# Fitting a helical minibinder to a winged helix-turn-helix protein

The target is a winged helix-turn-helix domain-containing protein from Bacteroidota. Its site mixes greasy side chains with hydroxyls and charges, so a binder must cover the former without stranding the latter.

Target sequence: MKSAKPIKSLPDDLPDDVFMLGSILFNEQQKTLQIDENTIDLTGTETRVLRIFARQPNQTIERSRLQKEIWEDEGVIVGRSLDMFISKLRKKLETDASVNIVVIRGKGYKLEMGA

Starting binder: SLIREAIFLKYLRMFLELVRTNFEDFERYVRENGGASPEAKRASERFLLIAAEDLLEDYQIELRRHDQQ

A model of the two together, with the target as the first chain:
Amino acid sequence: MKSAKPIKSLPDDLPDDVFMLGSILFNEQQKTLQIDENTIDLTGTETRVLRIFARQPNQTIERSRLQKEIWEDEGVIVGRSLDMFISKLRKKLETDASVNIVVIRGKGYKLEMGA
Amino acid sequence: SLIREAIFLKYLRMFLELVRTNFEDFERYVRENGGASPEAKRASERFLLIAAEDLLEDYQIELRRHDQQ
Repeated sequence: MKSAKPIKSLPDDLPDDVFMLGSILFNEQQKTLQIDENTIDLTGTETRVLRIFARQPNQTIERSRLQKEIWEDEGVIVGRSLDMFISKLRKKLETDASVNIVVIRGKGYKLEMGA
Repeated sequence: SLIREAIFLKYLRMFLELVRTNFEDFERYVRENGGASPEAKRASERFLLIAAEDLLEDYQIELRRHDQQ
């Protein structure tokens, strides 16, 4: 027990800009994912997308909500650029197999944890 | 180095796919709507610009990580 981080208090003690995604520690302000001693850097857009998911884990997030949050887009063109950001995020989260961003057909995406 | 070249080619391919996808999405929109409003044109340009800038940022992140090994 050298870590000194008690498991029971960790979720309640996290700063507002820090999220625990399975075993991955997401720091919104630093734009990083950390698991064990490994740190993966996120882009600004990847951070904003992941924050939306991290605030509503295991819930379906509509494509339109993600597009509006990221691009403030009121346009009429449905861009597949969102799918690129999801794919990039999925790749960066792969170090924890229990953390997945899944497609909810006809609706959007969901960050699943613990499955 | 060969690793830096592989990183460059990876992101070049992703960039080319982004451009192709954006063109296809806009072309489909124009076909389905009989044209494109100024708002639709701006939306297509903004999607491409933001996504391309993010991809370049990600490329730089990966390059720096490799250079720090």

All structures and binding outcomes here are computational predictions, not measured results. Each step mutates the current lead, initially the starting binder, and is judged against it. Binder positions 14 to 29 lie in its first helix, and 40 to 66 in its second.

## Step 1: threonine in place of Ala40, phenylalanine in place of Glu57

Problem. Ala40 grazes the target's Val76 and Ile77, while Glu57 rests on target Thr43 and hydrogen-bonds to the Gly44 backbone. What do bulkier residues do?

Solution. The calculation strongly disfavors the pair, and no reliable complex emerges. Phenylalanine cannot make that hydrogen bond, though either mutation could be responsible.

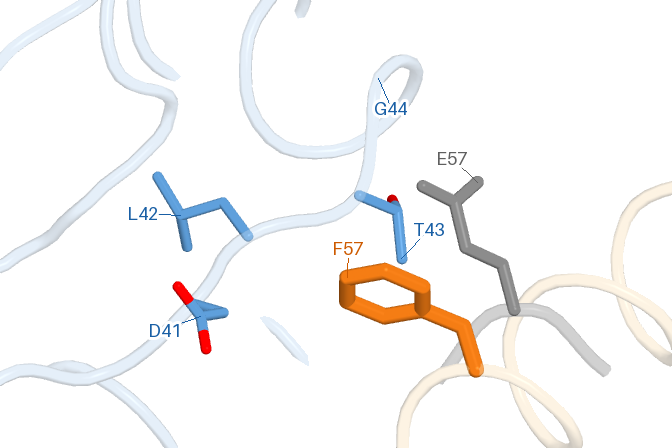
Phenylalanine in place of Glu57 near target Thr43 and Gly44, with the old side chain gray, the new orange and the target blue. These views use one predicted model apiece and draw its polar contacts as dashes; a bond that most other predictions lack is treated as absent in the text.

## Step 2: glutamine in place of Arg46

Problem. Arg46 only brushes the target's Trp71, Glu72 and Glu74. Does its charge matter?

Solution. Predicted binding is about unchanged, and the lead stays. Glutamine still skims Trp71, so the charge seems dispensable.

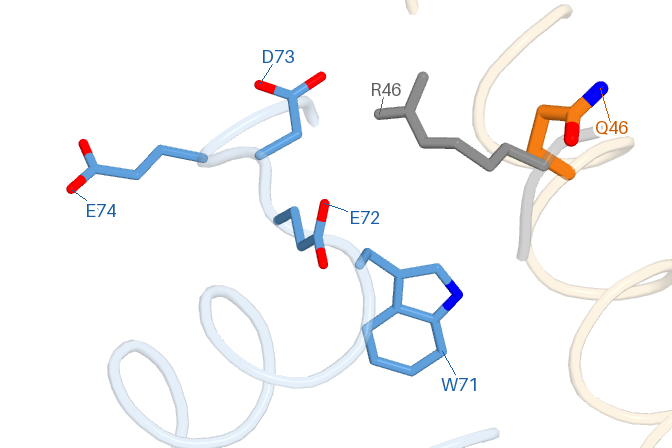
Glutamine in place of Arg46, by target Trp71 and Glu72.

## Step 3: valine in place of Ala43

Problem. Ala43 just reaches the target's Asp73. What does a larger side chain do?

Solution. The calculation is indifferent, so alanine remains. Valine packs against target Asp73 and Val76, a loop contact that apparently adds little.

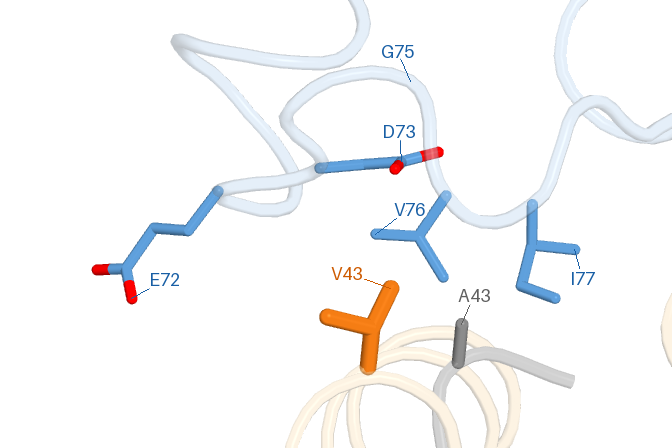
Valine in place of Ala43, by target Asp73 and Val76.

## Step 4: leucine in place of Asp54

Problem. Asp54 hydrogen-bonds to the target's Thr43 and Thr45, touches Phe85 and forms a salt bridge with Lys88, but lies near the like-charged Glu46. Can a hydrocarbon serve?

Solution. Leucine is expected to hurt badly, leaving no dependable pose. Losing the polar network probably outweighs any relief from repulsion.

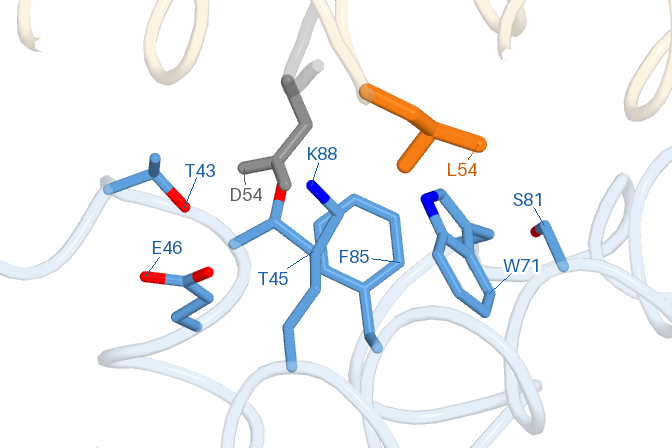
Leucine in place of Asp54, among target Thr43, Thr45 and Lys88.

## Step 5: glutamate in place of Asp54

Problem. Can a longer acid take over aspartate's bonds to target Thr43, Thr45 and Lys88?

Solution. This too is strongly disfavored by the calculation. Glutamate keeps those bonds, but the binder's first helix loses contacts with target Arg80 and Lys88. The extra carbon may nudge the binder out of position.

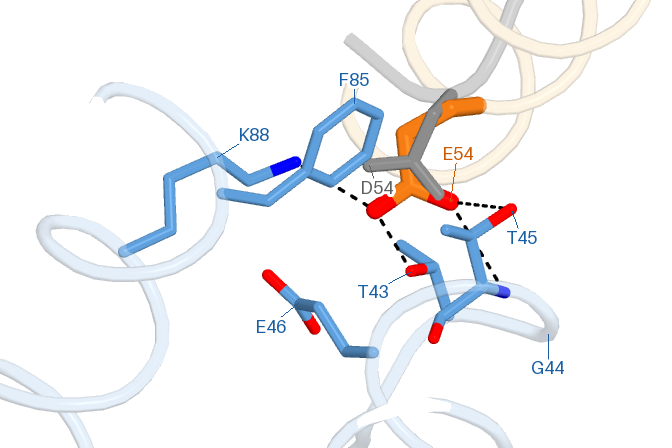
Glutamate in place of Asp54, among target Thr43, Thr45 and Lys88.

## Step 6: histidine in place of Arg46

Problem. How does a ring compare with arginine's faint contact around target Trp71?

Solution. It is a computed tie, and arginine stays. Histidine packs against Trp71 and hydrogen-bonds to its backbone, yet these contacts bring no evident gain.

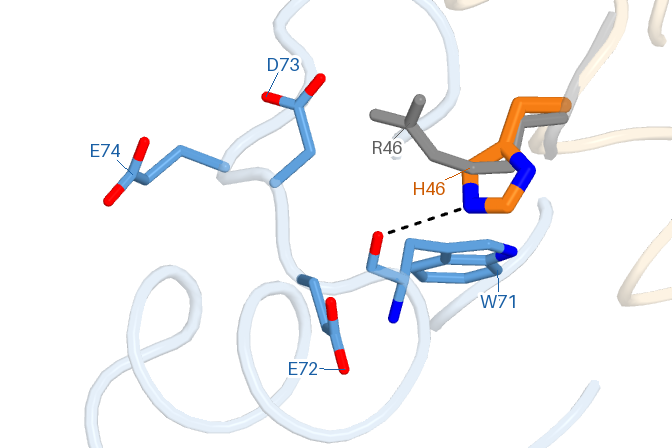
Histidine in place of Arg46, by target Trp71.

## Step 7: valine in place of Leu18, lysine in place of Asp54

Problem. Leu18 grazes the target's Ser81 and Met84, and Asp54 pairs with target Lys88. What follows from shortening one and reversing the other's charge?

Solution. The calculation heavily disfavors the pair and finds no convincing pose. Lysine would plausibly repel Lys88, although valine's share is unknown.

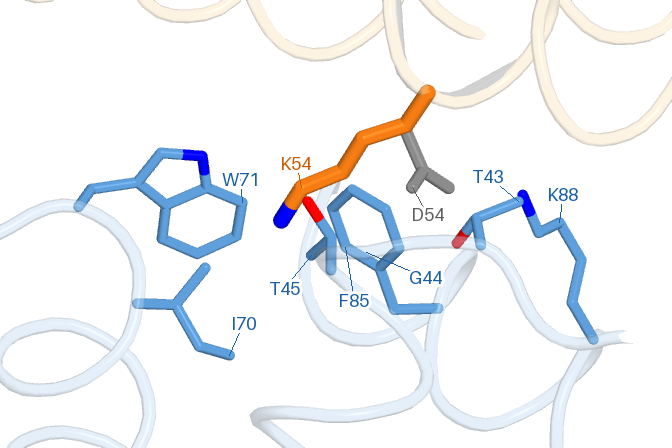
Lysine in place of Asp54, overlaid on the lead's pose near target Thr43 and Lys88.

## Step 8: alanine in place of Glu24, arginine in place of Ile61

Problem. Glu24 forms a salt bridge with the target's Arg80, while Ile61 lies against target Asp41 and Thr43. How does a more positive binder fare?

Solution. These mutations are expected to hurt. Alanine gives up the bridge. Arginine touches Asp41 and bonds to the target's Leu42 backbone but leaves Thr43. Either loss might be the cause.

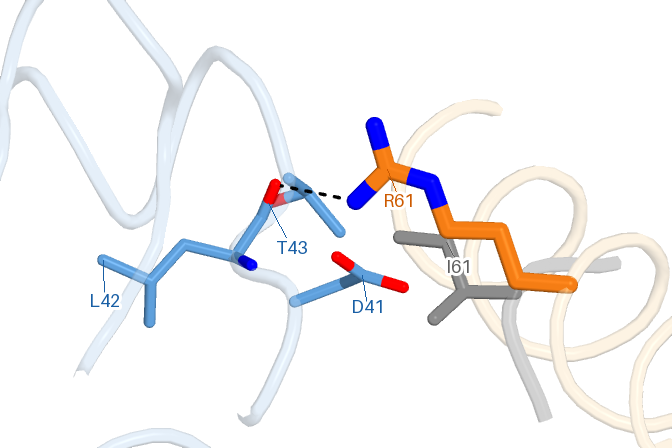
Arginine in place of Ile61, by target Asp41, Leu42 and Thr43.

## Step 9: isoleucine in place of Thr21, lysine in place of Glu57

Problem. Thr21 leans on the target's Arg80, and Glu57 bonds to the target's Gly44 backbone. What happens when both change?

Solution. The calculation disfavors the combination. Isoleucine touches target Arg80 and Ser81, while lysine keeps Thr43 but loses the Gly44 bond. That loss is a plausible, unisolated cause.

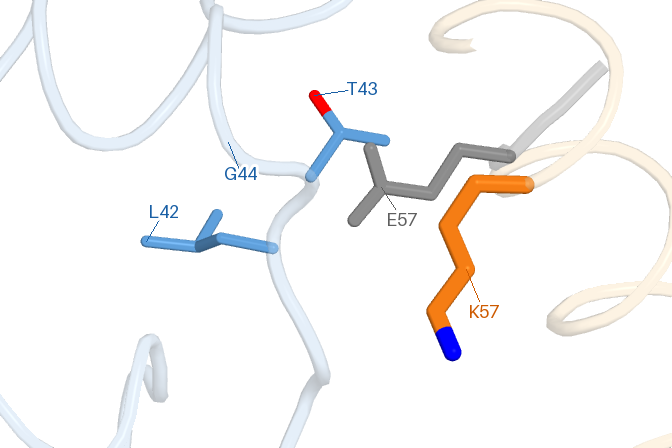
Lysine in place of Glu57, by target Thr43 and Gly44.

## Step 10: valine in place of Ala40, glutamine in place of Ile61

Problem. Ala40 skims target Val76 and Ile77, and Ile61 covers target Asp41 and Thr43. What does moving the nonpolar bulk do?

Solution. It is expected to hurt. Valine meets Val76, glutamine trades Thr43 for the target's Leu42 backbone, and the binder shifts. As in step 8, uncovering Thr43 may contribute.

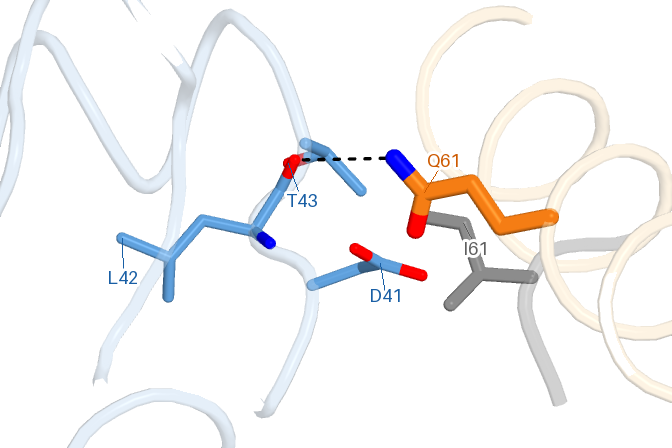
Glutamine in place of Ile61, by target Asp41, Leu42 and Thr43.

## Step 11: asparagine in place of Asp25, valine in place of Asp58

Problem. Asp25 engages the backbone and charge of target Arg80, while Asp58 bridges to target Lys88 and Lys92. Can neutral residues substitute?

Solution. The pair is sharply disfavored by the calculation, with no trustworthy pose. Removing acids from two basic patches at once is the likely reason.

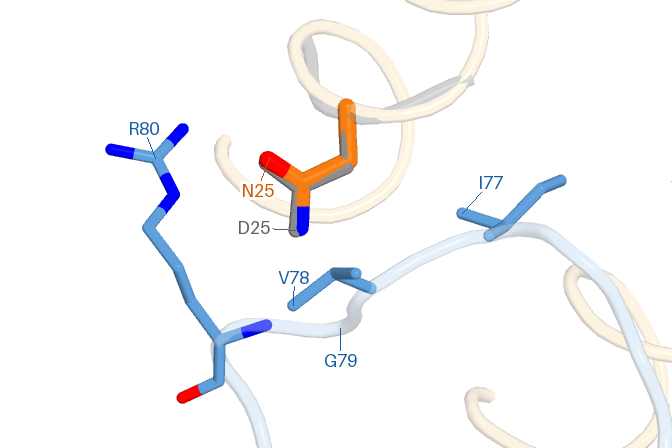
Asparagine in place of Asp25, overlaid on the lead's pose near target Gly79 and Arg80.

## Step 12: methionine in place of Phe47, leucine in place of Glu53

Problem. Phe47 packs against the target's Trp71 and Gly79, and Glu53 has no lasting partner on the target. What do aliphatic replacements do?

Solution. The calculation favors the pair, which becomes the current lead. Met47 packs on Trp71 and adds a backbone hydrogen bond to it, and binder Glu17 and Thr21 reach target Met84. Flexible methionine may seat better, though Leu53, still without contacts, could help by stabilizing the helix.

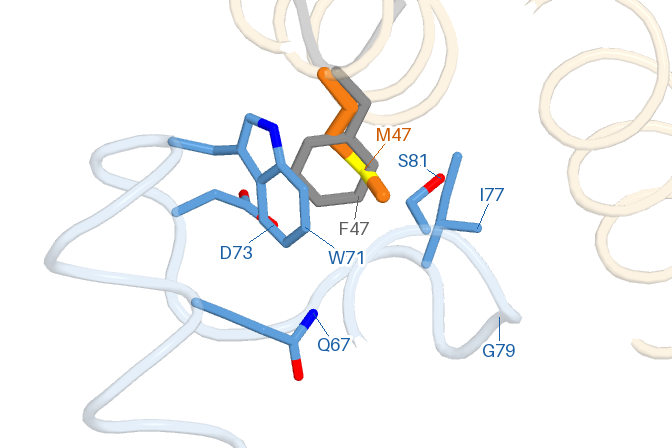
Methionine in place of Phe47, by target Trp71, Ile77 and Gly79.

## Step 13: tyrosine in place of Ala51, asparagine in place of Asp54

Problem. In this lead, Ala51 grazes target Trp71, and Asp54 holds target Thr43 and Lys88. How do a large ring and an amide fare?

Solution. They are expected to hurt greatly. Tyrosine bonds to target Ser81, and asparagine keeps Thr43 but loses the salt bridge. The first helix also sheds contacts with target Met84, so both crowding and lost charge are suspects.

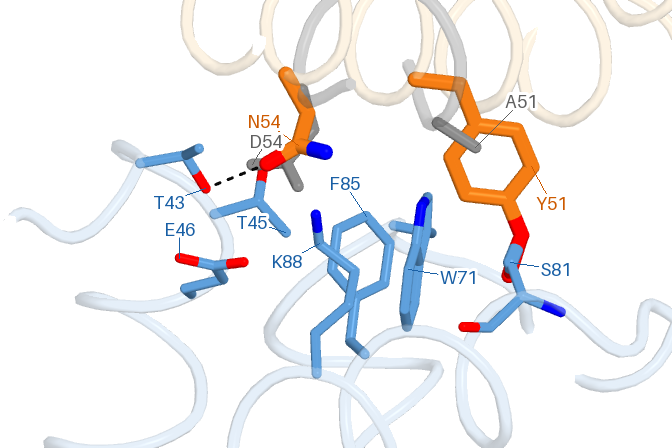
Tyrosine in place of Ala51 and asparagine in place of Asp54, near target Thr43, Ser81 and Lys88.

## Step 14: valine in place of Thr21

Problem. Thr21 now touches target Arg80 and Met84. What happens when its hydroxyl becomes a methyl?

Solution. Valine is expected to help and joins the current lead. It keeps both contacts, probably suiting methionine and arginine's hydrocarbon stem better. Binder Asp25 loses its Arg80 salt bridge but gains hydrogen bonds to target Ser81.

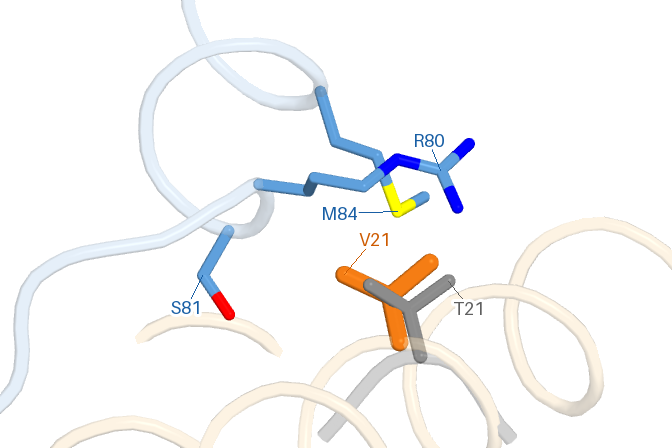
Valine in place of Thr21, by target Arg80, Ser81 and Met84.

## Step 15: serine in place of Asp58, leucine in place of His66

Problem. Asp58 pairs with target Lys88 and Lys92, while His66 makes no stable contact. Is a hydroxyl enough at position 58?

Solution. The calculation disfavors this variant. Serine offers only a hydrogen bond to Lys88, and leucine finds no partner, so the missing salt bridges are the likelier cause.

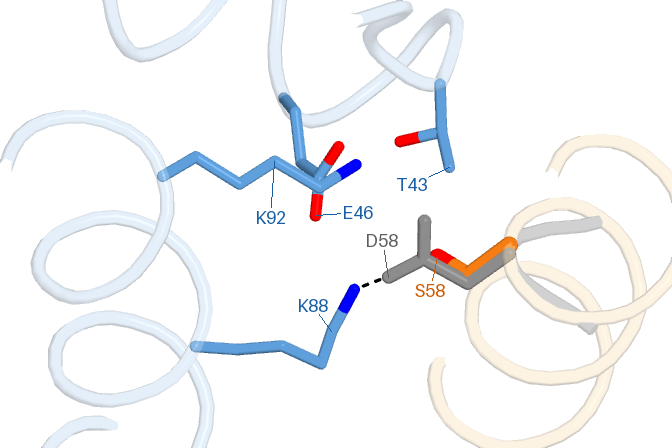
Serine in place of Asp58, by target Lys88 and Lys92.

## Step 16: histidine in place of Arg46, leucine in place of Glu57

Problem. Arg46 now bonds to the backbone of target Trp71, and Glu57 to that of target Gly44. Can both be exchanged?

Solution. The pair is expected to hurt severely, and no credible complex forms. Histidine was harmless in step 6, which points to leucine, although the lead has since changed.

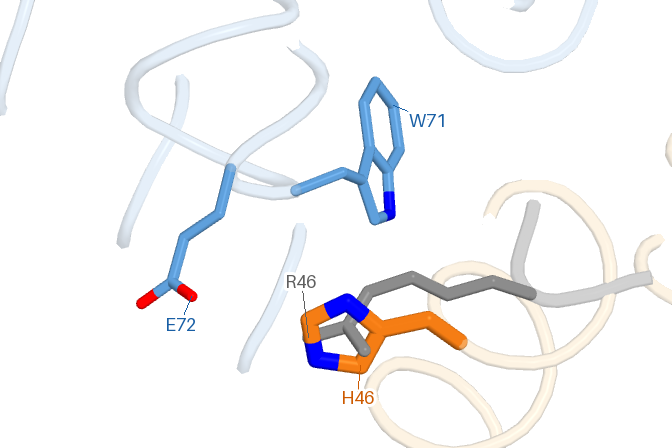
Histidine in place of Arg46, by target Trp71 and Glu72.

## What this target wants

The best design comes from step 14. It carries Val21, Met47 and Leu53 and is favored over the start, with a confidently modelled interface.

Final binder: SLIREAIFLKYLRMFLELVRVNFEDFERYVRENGGASPEAKRASERMLLIAALDLLEDYQIELRRHDQQ

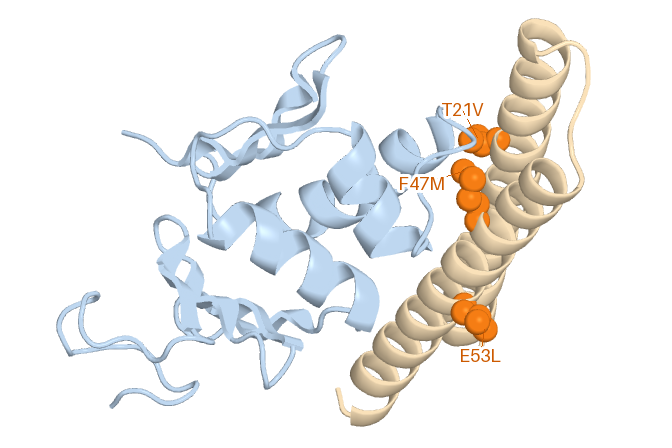
The final complex, with the target pale blue, the binder pale orange and the changed side chains as orange spheres.

The predictions favor acids along the binder's second helix: Asp54 against target Thr43 and Lys88, Glu57 at the Gly44 backbone, and Asp58 facing Lys88 and Lys92. Position 54 appears to need aspartate's length as well as its charge. The evidence for 57 and 58 comes only from paired mutations, as it does for keeping Glu24 and Asp25 near target Arg80 and Ile61 over target Thr43.

They also favor moderately sized nonpolar side chains: valine at 21 against target Arg80 and Met84, and methionine at 47, tested only alongside Leu53, against target Trp71. Binder positions 43 and 46 look tolerant in the starting design. Avoid neutralizing or reversing the interface acids, and do not assume that an added contact improves predicted binding.